Designing a nanobody against a RelE/ParE family toxin

The chemical problem at this site is to cover greasy side chains while satisfying the polar groups around them. The target, a type II toxin-antitoxin system RelE/ParE family toxin from Bacillota, presents a β-strand beside helices that mix hydrophobic and charged residues. A binder that strips water from this surface must replace the hydrogen bonds it displaces. All structures and binding changes here come from computation, with none measured in the lab.

Target: MMDTFSVVFYETLSGDKPAKVFLNELSDKQRAKTIRDLKILELYGNRLREPQSKYLEEGIYELRTKQGSNISSILYFFFVGKCIVLTNGFVKKSMKTPKDAITLAVKYKKDYIERYR

Starting nanobody: QVQLVESGGGSVQAGGSLRLSCAASGNVGDLSLMGWFRQGPGKEREGVASIILRDGRTYYTDSVKGRFTISQDNAKNTIYLQMNSLKPEDTAMYFCAGSLFLNGRRLPPRVYDYWGRGTQVTVSS

Backbone model:
Amino acid sequence: MMDTFSVVFYETLSGDKPAKVFLNELSDKQRAKTIRDLKILELYGNRLREPQSKYLEEGIYELRTKQGSNISSILYFFFVGKCIVLTNGFVKKSMKTPKDAITLAVKYKKDYIERYR
Amino acid sequence: QVQLVESGGGSVQAGGSLRLSCAASGNVGDLSLMGWFRQGPGKEREGVASIILRDGRTYYTDSVKGRFTISQDNAKNTIYLQMNSLKPEDTAMYFCAGSLFLNGRRLPPRVYDYWGRGTQVTVSS
């Protein structure tokens, strides 16, 4: 009834939506599977656990979608009002999350919170 | 990617009718939800109606209930807004919008990430 979250794409000051761009650049198969997992994230919110979701640092979580030897990853954080904000995405070959991607997600989170206090 | 193209806008006298269409193309299977928004002169964009594409359930903002009907033709990837009993306050740019997510069904604009360019509806007294 009220358990689902609102999922939104973070938008930079210039109007770019990095996670949306990432999603649109995926192959049709990878995109469809990633969208399926995003809909599961919408339904479960903070109840989603390993292996699909992993907490990283500074309130940043990783949604993981395996496709063969690749992992499509979208980073996100929770905001007030049962809101999930998707910051950026990348493809990786191993379970290790690139530090650059985490640093970027933290930057985007801080920007979002400053704009929408 | 999904592209949305509206059509069917125009000028009509109060009490008249118009039917808007929105054709979706591209990765249309990605969408869970489509809807109509409008923005009048000097006003914020507001939700009008939404439809869940899988099962056809609809939602309407109070000011249009009983006058407007949202519908879909899945074979054409198109939604419609039948607008009856039009009033001057219905004058606005009307936008088609789409969402991957069902929590857009009550028309919060921030959860809609695919937008058409809009079609003008003008209702004269």

Residues are numbered sequentially along each chain, without an antibody numbering scheme. At the start, the nanobody's CDR3 loop lies against target residues F5 to F9 and the neighboring helices, while CDR1 meets target R31, I35 and K39. All mutations are in the binder, each set applied to the best design so far.

1. Binding affinity following N27->E/N103->H is predicted to be higher. In CDR1, N27 hydrogen-bonds to target R31; glutamate makes this a salt bridge, although it sits near the like charge of target D28 and binder D30 loses its own bridge to R31. In CDR3, H103 keeps a backbone hydrogen bond to target E42, trades one with F5 for bonds to T4 and S6, and packs on V7. Binder F101 also reaches target F9. Either mutation could explain the gain, and both carry forward.

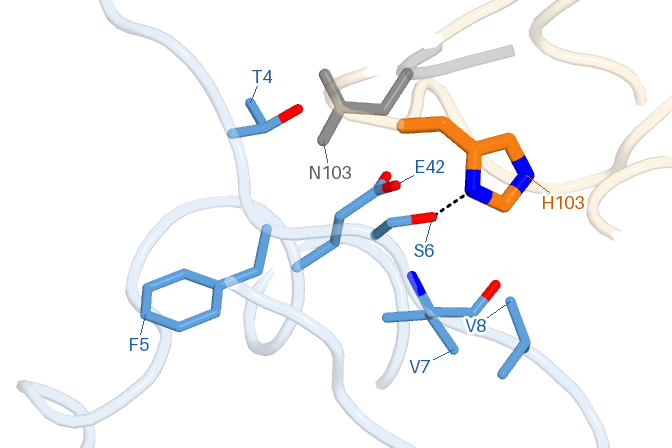
N103->H beside target T4 to V8 and E42, with the old side chain gray, the new one orange and target residues blue. In every panel, a dashed line is a polar contact in that particular model; some don't hold up in repeat predictions, and the text doesn't count them.

2. The binder with E27->Y/L102->H should bind much less avidly than design 1. Tyrosine hydrogen-bonds to target D28 and packs on R31 but cannot form a salt bridge, a role binder D30 resumes. In CDR3, H102 keeps leucine's backbone bond to target E42. Binder F101 loses target F9, and H103 its bond to target S6, so a disturbed CDR3 may contribute alongside the lost charge.

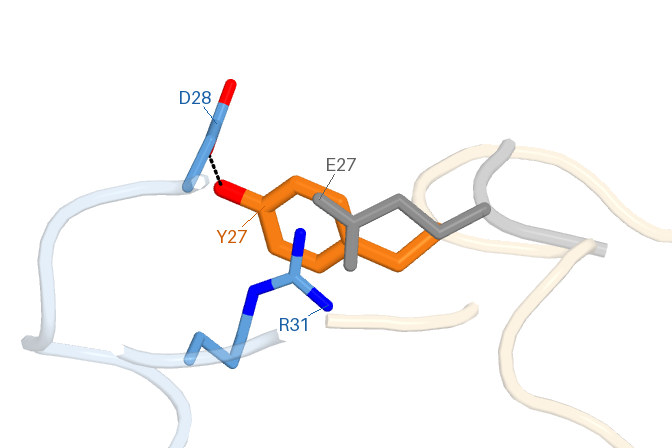
E27->Y with target D28 and R31.

3. The F101->N/G104->N variant's predicted affinity sinks far below the best design so far. Binder F101 normally packs against target V7, F9, L38, K39 and E42, while G104 only grazes the start of the strand. The variant has no reliable pose, but a small polar amide is plausibly a poor substitute for a ring surrounded by so much hydrocarbon.

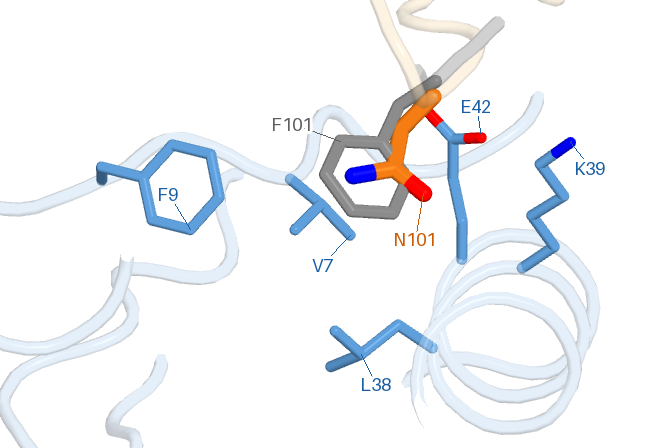
F101->N laid onto the earlier pose, among target V7, F9, L38, K39 and E42.

4. Assuming the binder acquires F101->I/H103->E/G104->L/D113->G, the complex is expected to be much less stable. Isoleucine is hydrophobic but lacks the flat ring of F101, glutamate brings negative charge near target E42, leucine adds bulk by the strand, and glycine removes a side chain that rests on target F9. With four CDR3 changes and an uncertain pose, blame cannot be assigned.

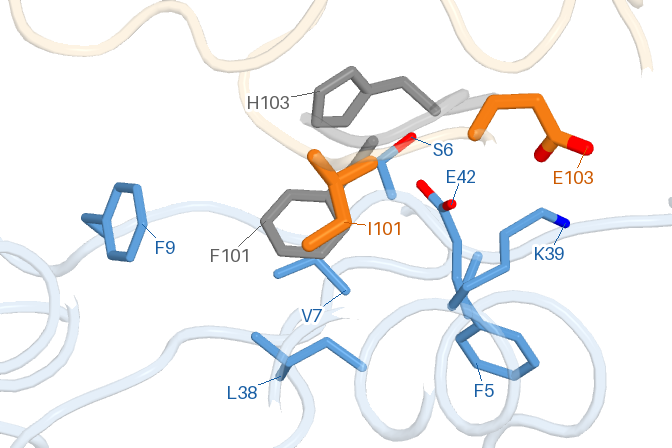
F101->I/H103->E with target F5 to V7, F9, L38, K39 and E42.

5. When L100->V/L102->F is introduced, the modelled complex is far weaker. Binder L100 packs between target F9 and I35, and the shorter valine may fail to reach both. L102 bonds to target E42 through its backbone, which a bulky ring could displace. Both explanations are tentative, since the variant's placement is unclear.

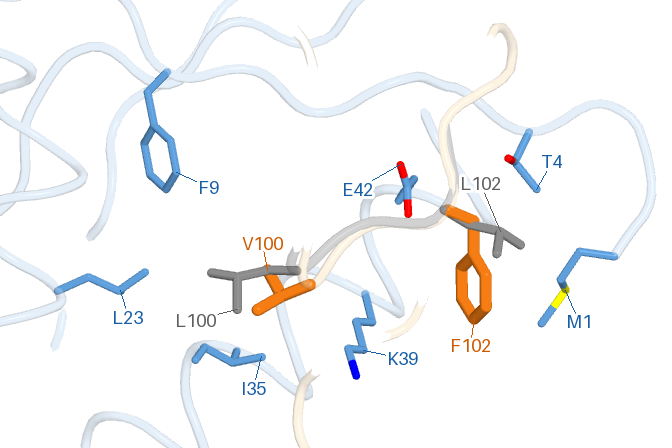
L100->V/L102->F near target T4, F9, L23, I35 and E42.

6. The L100->P/L102->Y variant shows much poorer predicted binding. Proline removes leucine's reach toward target F9 and I35 and constrains the CDR3 backbone, while tyrosine again puts a ring at position 102. No dependable pose emerges, and either change might misalign the intervening F101.

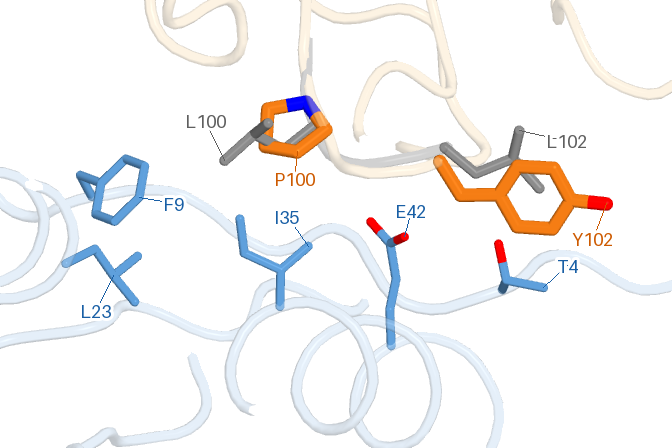
L100->P/L102->Y near target T4, F9, L23, I35 and E42.

7. Computed affinity following S32->I/Y114->R turns out far lower. In design 1, S32 of CDR1 only brushes target K39, and Y114 of CDR3 packs on target K20. Isoleucine cannot hydrogen-bond through its side chain, and arginine may repel K20. These modest contacts do not fully explain a loss that leaves the pose unresolved.

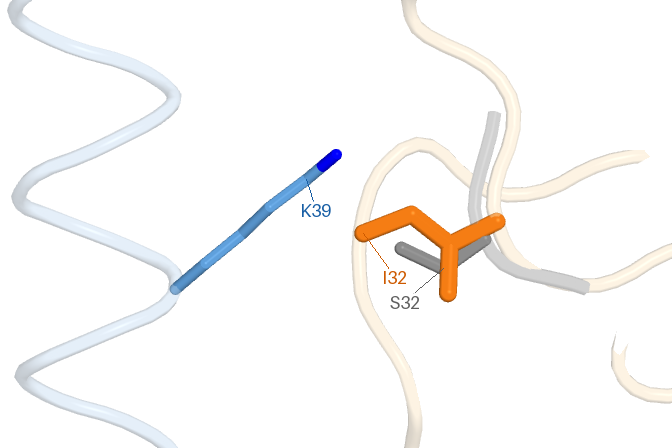
S32->I laid onto the earlier pose, beside target K39.

8. The binder with F101->Y/Y112->D is expected to bind far less avidly than the best design so far. Tyrosine keeps the ring but adds a hydroxyl that may be cramped or unpaired near target V7, F9 and L38. Binder Y112, in CDR3, scarcely meets target K17, though it could support the loop's shape. Without a trustworthy pose, neither cause can be singled out.

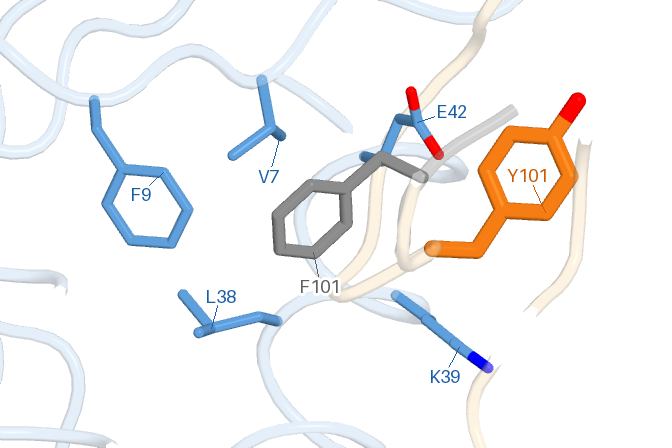
F101->Y laid onto the earlier pose, among target V7, F9, L38, K39 and E42.

9. The L102->G/D113->R variant's affinity probably sinks far below that of design 1. Glycine may loosen the backbone that bonds to target E42. Binder D113 packs on target F9 and makes a backbone hydrogen bond to K20, so arginine would put a long, positive side chain beside a lysine. The model cannot settle on a binding position.

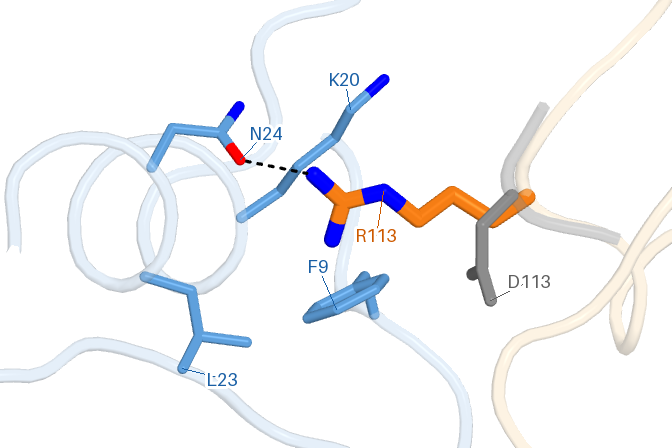
D113->R with target F9, K20, L23 and N24.

10. With G29->R/S32->N/G104->L/D113->Q, the complex is predicted to be much less stable. Binder G29 and S32 both skim target K39, where arginine could be repelled. Leucine enlarges position 104 without offering polar groups, and glutamine removes the negative charge near target K20. The pose is too uncertain to separate these effects.

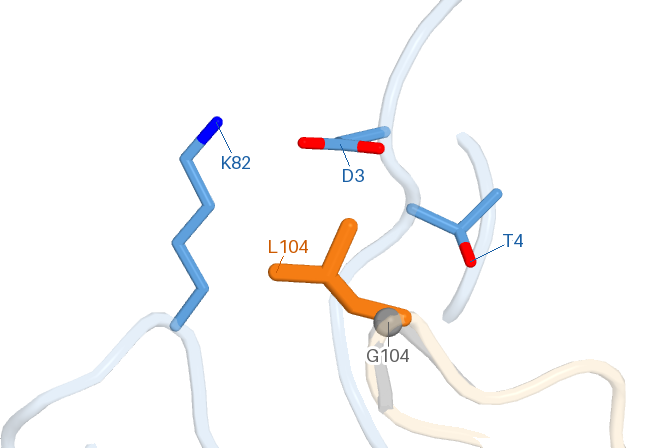
G104->L laid onto the earlier pose, near target D3, T4 and K82.

11. When R54->S/G104->H is introduced, the computed complex is tighter. Position 54, in CDR2, makes no consistent target contact before or after. Where glycine hardly reaches the target, H104 packs on target S6 and K82 and hydrogen-bonds to the backbone of G81. A ring that can both pack and hydrogen-bond seems well suited here and is the likelier cause, though it is not tested alone. Both mutations carry forward.

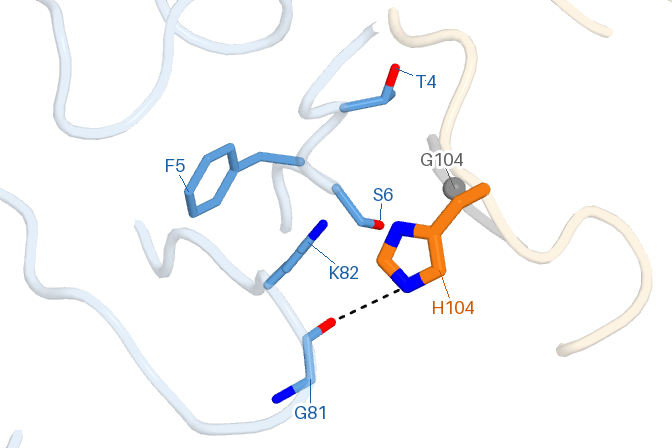
G104->H with target T4, F5, S6, G81 and K82.

12. The D113->F/Y114->Q variant shows far poorer modelled binding than design 11. Phenylalanine replaces a small acid next to target F9 and K20 with a large ring, and glutamine replaces a tyrosine now only lightly touching K20. No convincing pose results. Every replacement of D113 tried has fared badly, suggesting that its size or charge matters, but each came with other mutations.

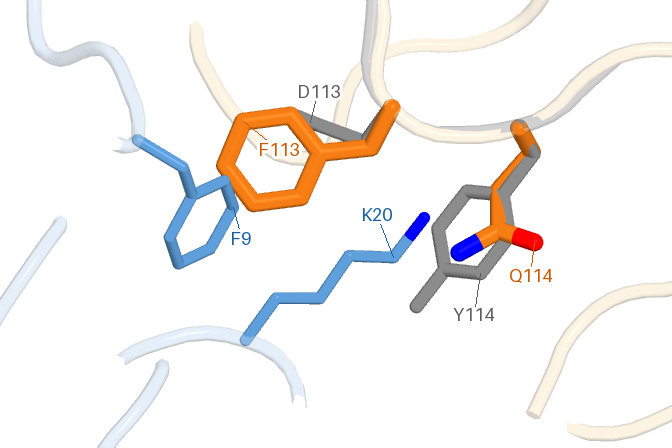
D113->F/Y114->Q laid onto the earlier pose, with target F9 and K20.

13. Predicted affinity following V28->T/H103->N is lower than that of design 11. Position 28, in CDR1, has no lasting target contact in either form. N103 exchanges histidine's hydrogen bond to target S6 for one to the V7 backbone and still bonds to E42. Binder H104 stops packing on target S6, while V111 gains target V8. This roughly even trade does not clearly explain the decline.

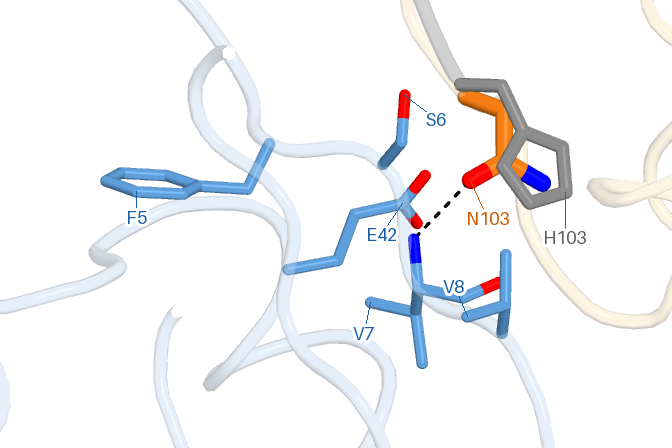
H103->N with target F5 to V8 and E42.

14. The binder with L102->I/H103->N/R105->D/P108->N should bind more avidly than design 11. I102 preserves the backbone bond to target E42, and N103 again switches from target S6 to the V7 backbone. This time D105 hydrogen-bonds to S6, where arginine had no regular contact, which may make up for the switch. Position 108 stays out of steady contact. Binder H104 adds a bond to the target K82 backbone and R110 packs on target Y116, although F101 loses target F9. All four CDR3 mutations carry forward, with no way to credit just one.

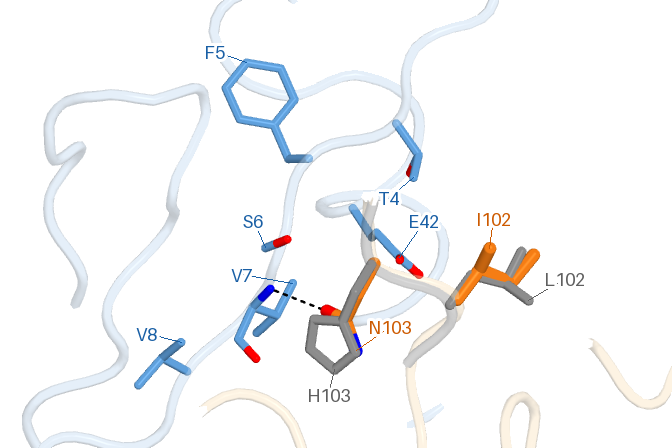
H103->N/L102->I with target T4 to V8 and E42.

15. The E27->N/I102->H/N103->S/H104->N variant's affinity probably falls below that of design 14. N27 reduces the salt bridge with target R31 to a hydrogen bond, and binder D30 takes over the bridge. H102 and S103 still bond to target E42, but serine bonds to S6 in place of V7. N104 retains hydrogen bonds to target S6 and G81, yet shifts toward T4 and away from K82. The contacts of binder D105 with target S6 and binder R110 with target Y116 also vanish, so the cost may be shared.

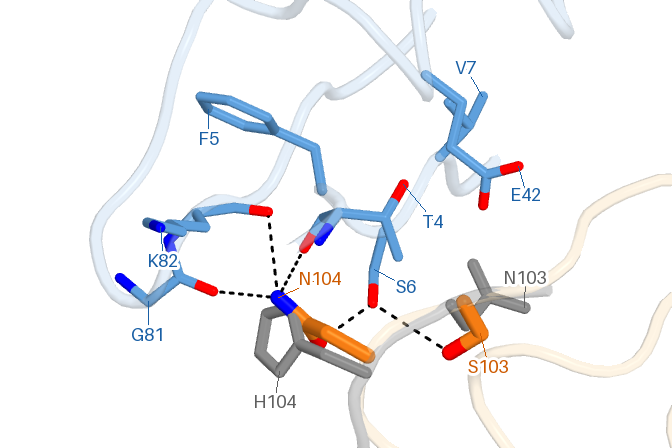
H104->N/N103->S with target T4 to V7, E42, G81 and K82.

16. Assuming the binder acquires N103->S/H104->G, the modelled complex will be far less stable than with design 14. Serine loses the hydrogen bond to target V7. Glycine keeps only a backbone bond to target S6, giving up the packing on F5, S6 and K82 and the bonds to G81 and K82. Binder D105 and R110 again lose S6 and Y116. Design 15 also has S103 and falls less, which hints that the missing side chain at 104 matters more.

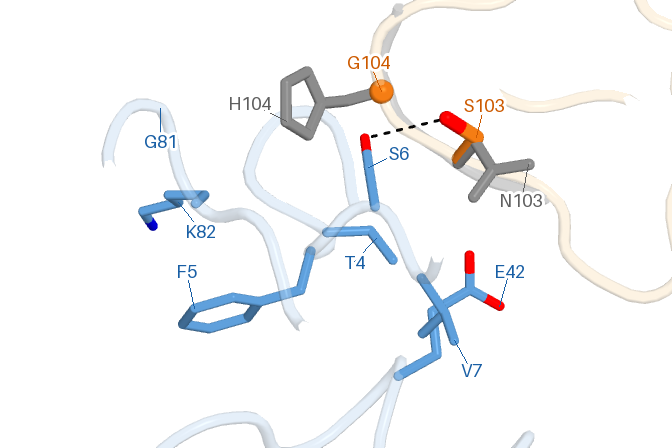
H104->G/N103->S with target T4 to V7, E42, G81 and K82.

17. When S32->N/H104->F is introduced, the predicted complex is much weaker. In design 14, S32 hydrogen-bonds to target K39, whereas asparagine merely grazes it. F104 packs widely, on target T4, F5, S6, G81 and K82, but makes none of histidine's hydrogen bonds, and binder D105 loses target S6. Packing alone seems insufficient on this polar patch, although the change at 32 may contribute.

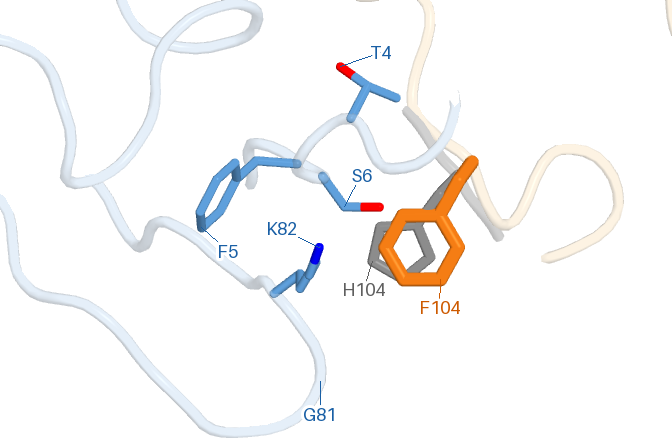
H104->F with target T4, F5, S6, G81 and K82.

Design 14 is the best overall, with a confidently modelled interface and predicted binding far stronger than at the start. It carries N27->E/R54->S/L102->I/G104->H/R105->D/P108->N, with position 103 back at its original asparagine.

Final nanobody: QVQLVESGGGSVQAGGSLRLSCAASGEVGDLSLMGWFRQGPGKEREGVASIILSDGRTYYTDSVKGRFTISQDNAKNTIYLQMNSLKPEDTAMYFCAGSLFINHDRLNPRVYDYWGRGTQVTVSS

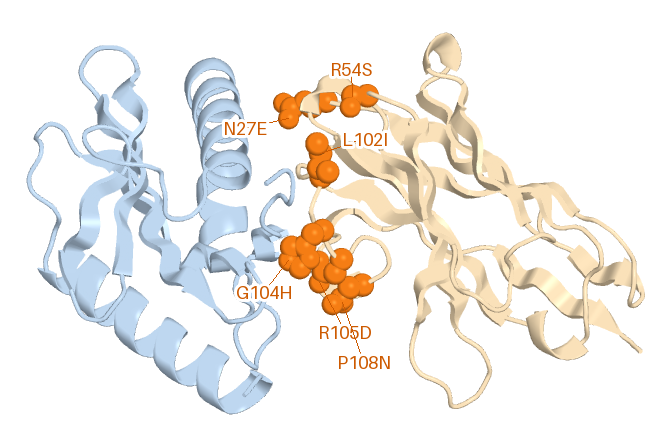
The whole final complex, with the target pale blue, the binder pale orange and side chains that differ from the start as orange spheres.

The predictions favor a binder whose CDR3 pairs a hydrophobic core with a hydrogen-bonding edge. Leucine at 100 covers target F9 and I35, and phenylalanine at 101 sits among target V7, L38, K39 and E42. An aliphatic residue at 102 and asparagine or histidine at 103 accompany the backbone bonds to E42. Histidine at 104 both packs and hydrogen-bonds around target S6, G81 and K82, supported by aspartate at 105. On the flanks, the favored residues are glutamate at 27 facing target R31, serine at 32 facing K39, and aspartate at 113 beside F9 and K20.

The predictions disfavor replacing L100, F101 or D113, putting a ring or glycine at 102, leaving 104 without a polar side chain, and adding positive charge near target K20 or K39. Because every design changes several residues at once, these preferences are inferred from combinations.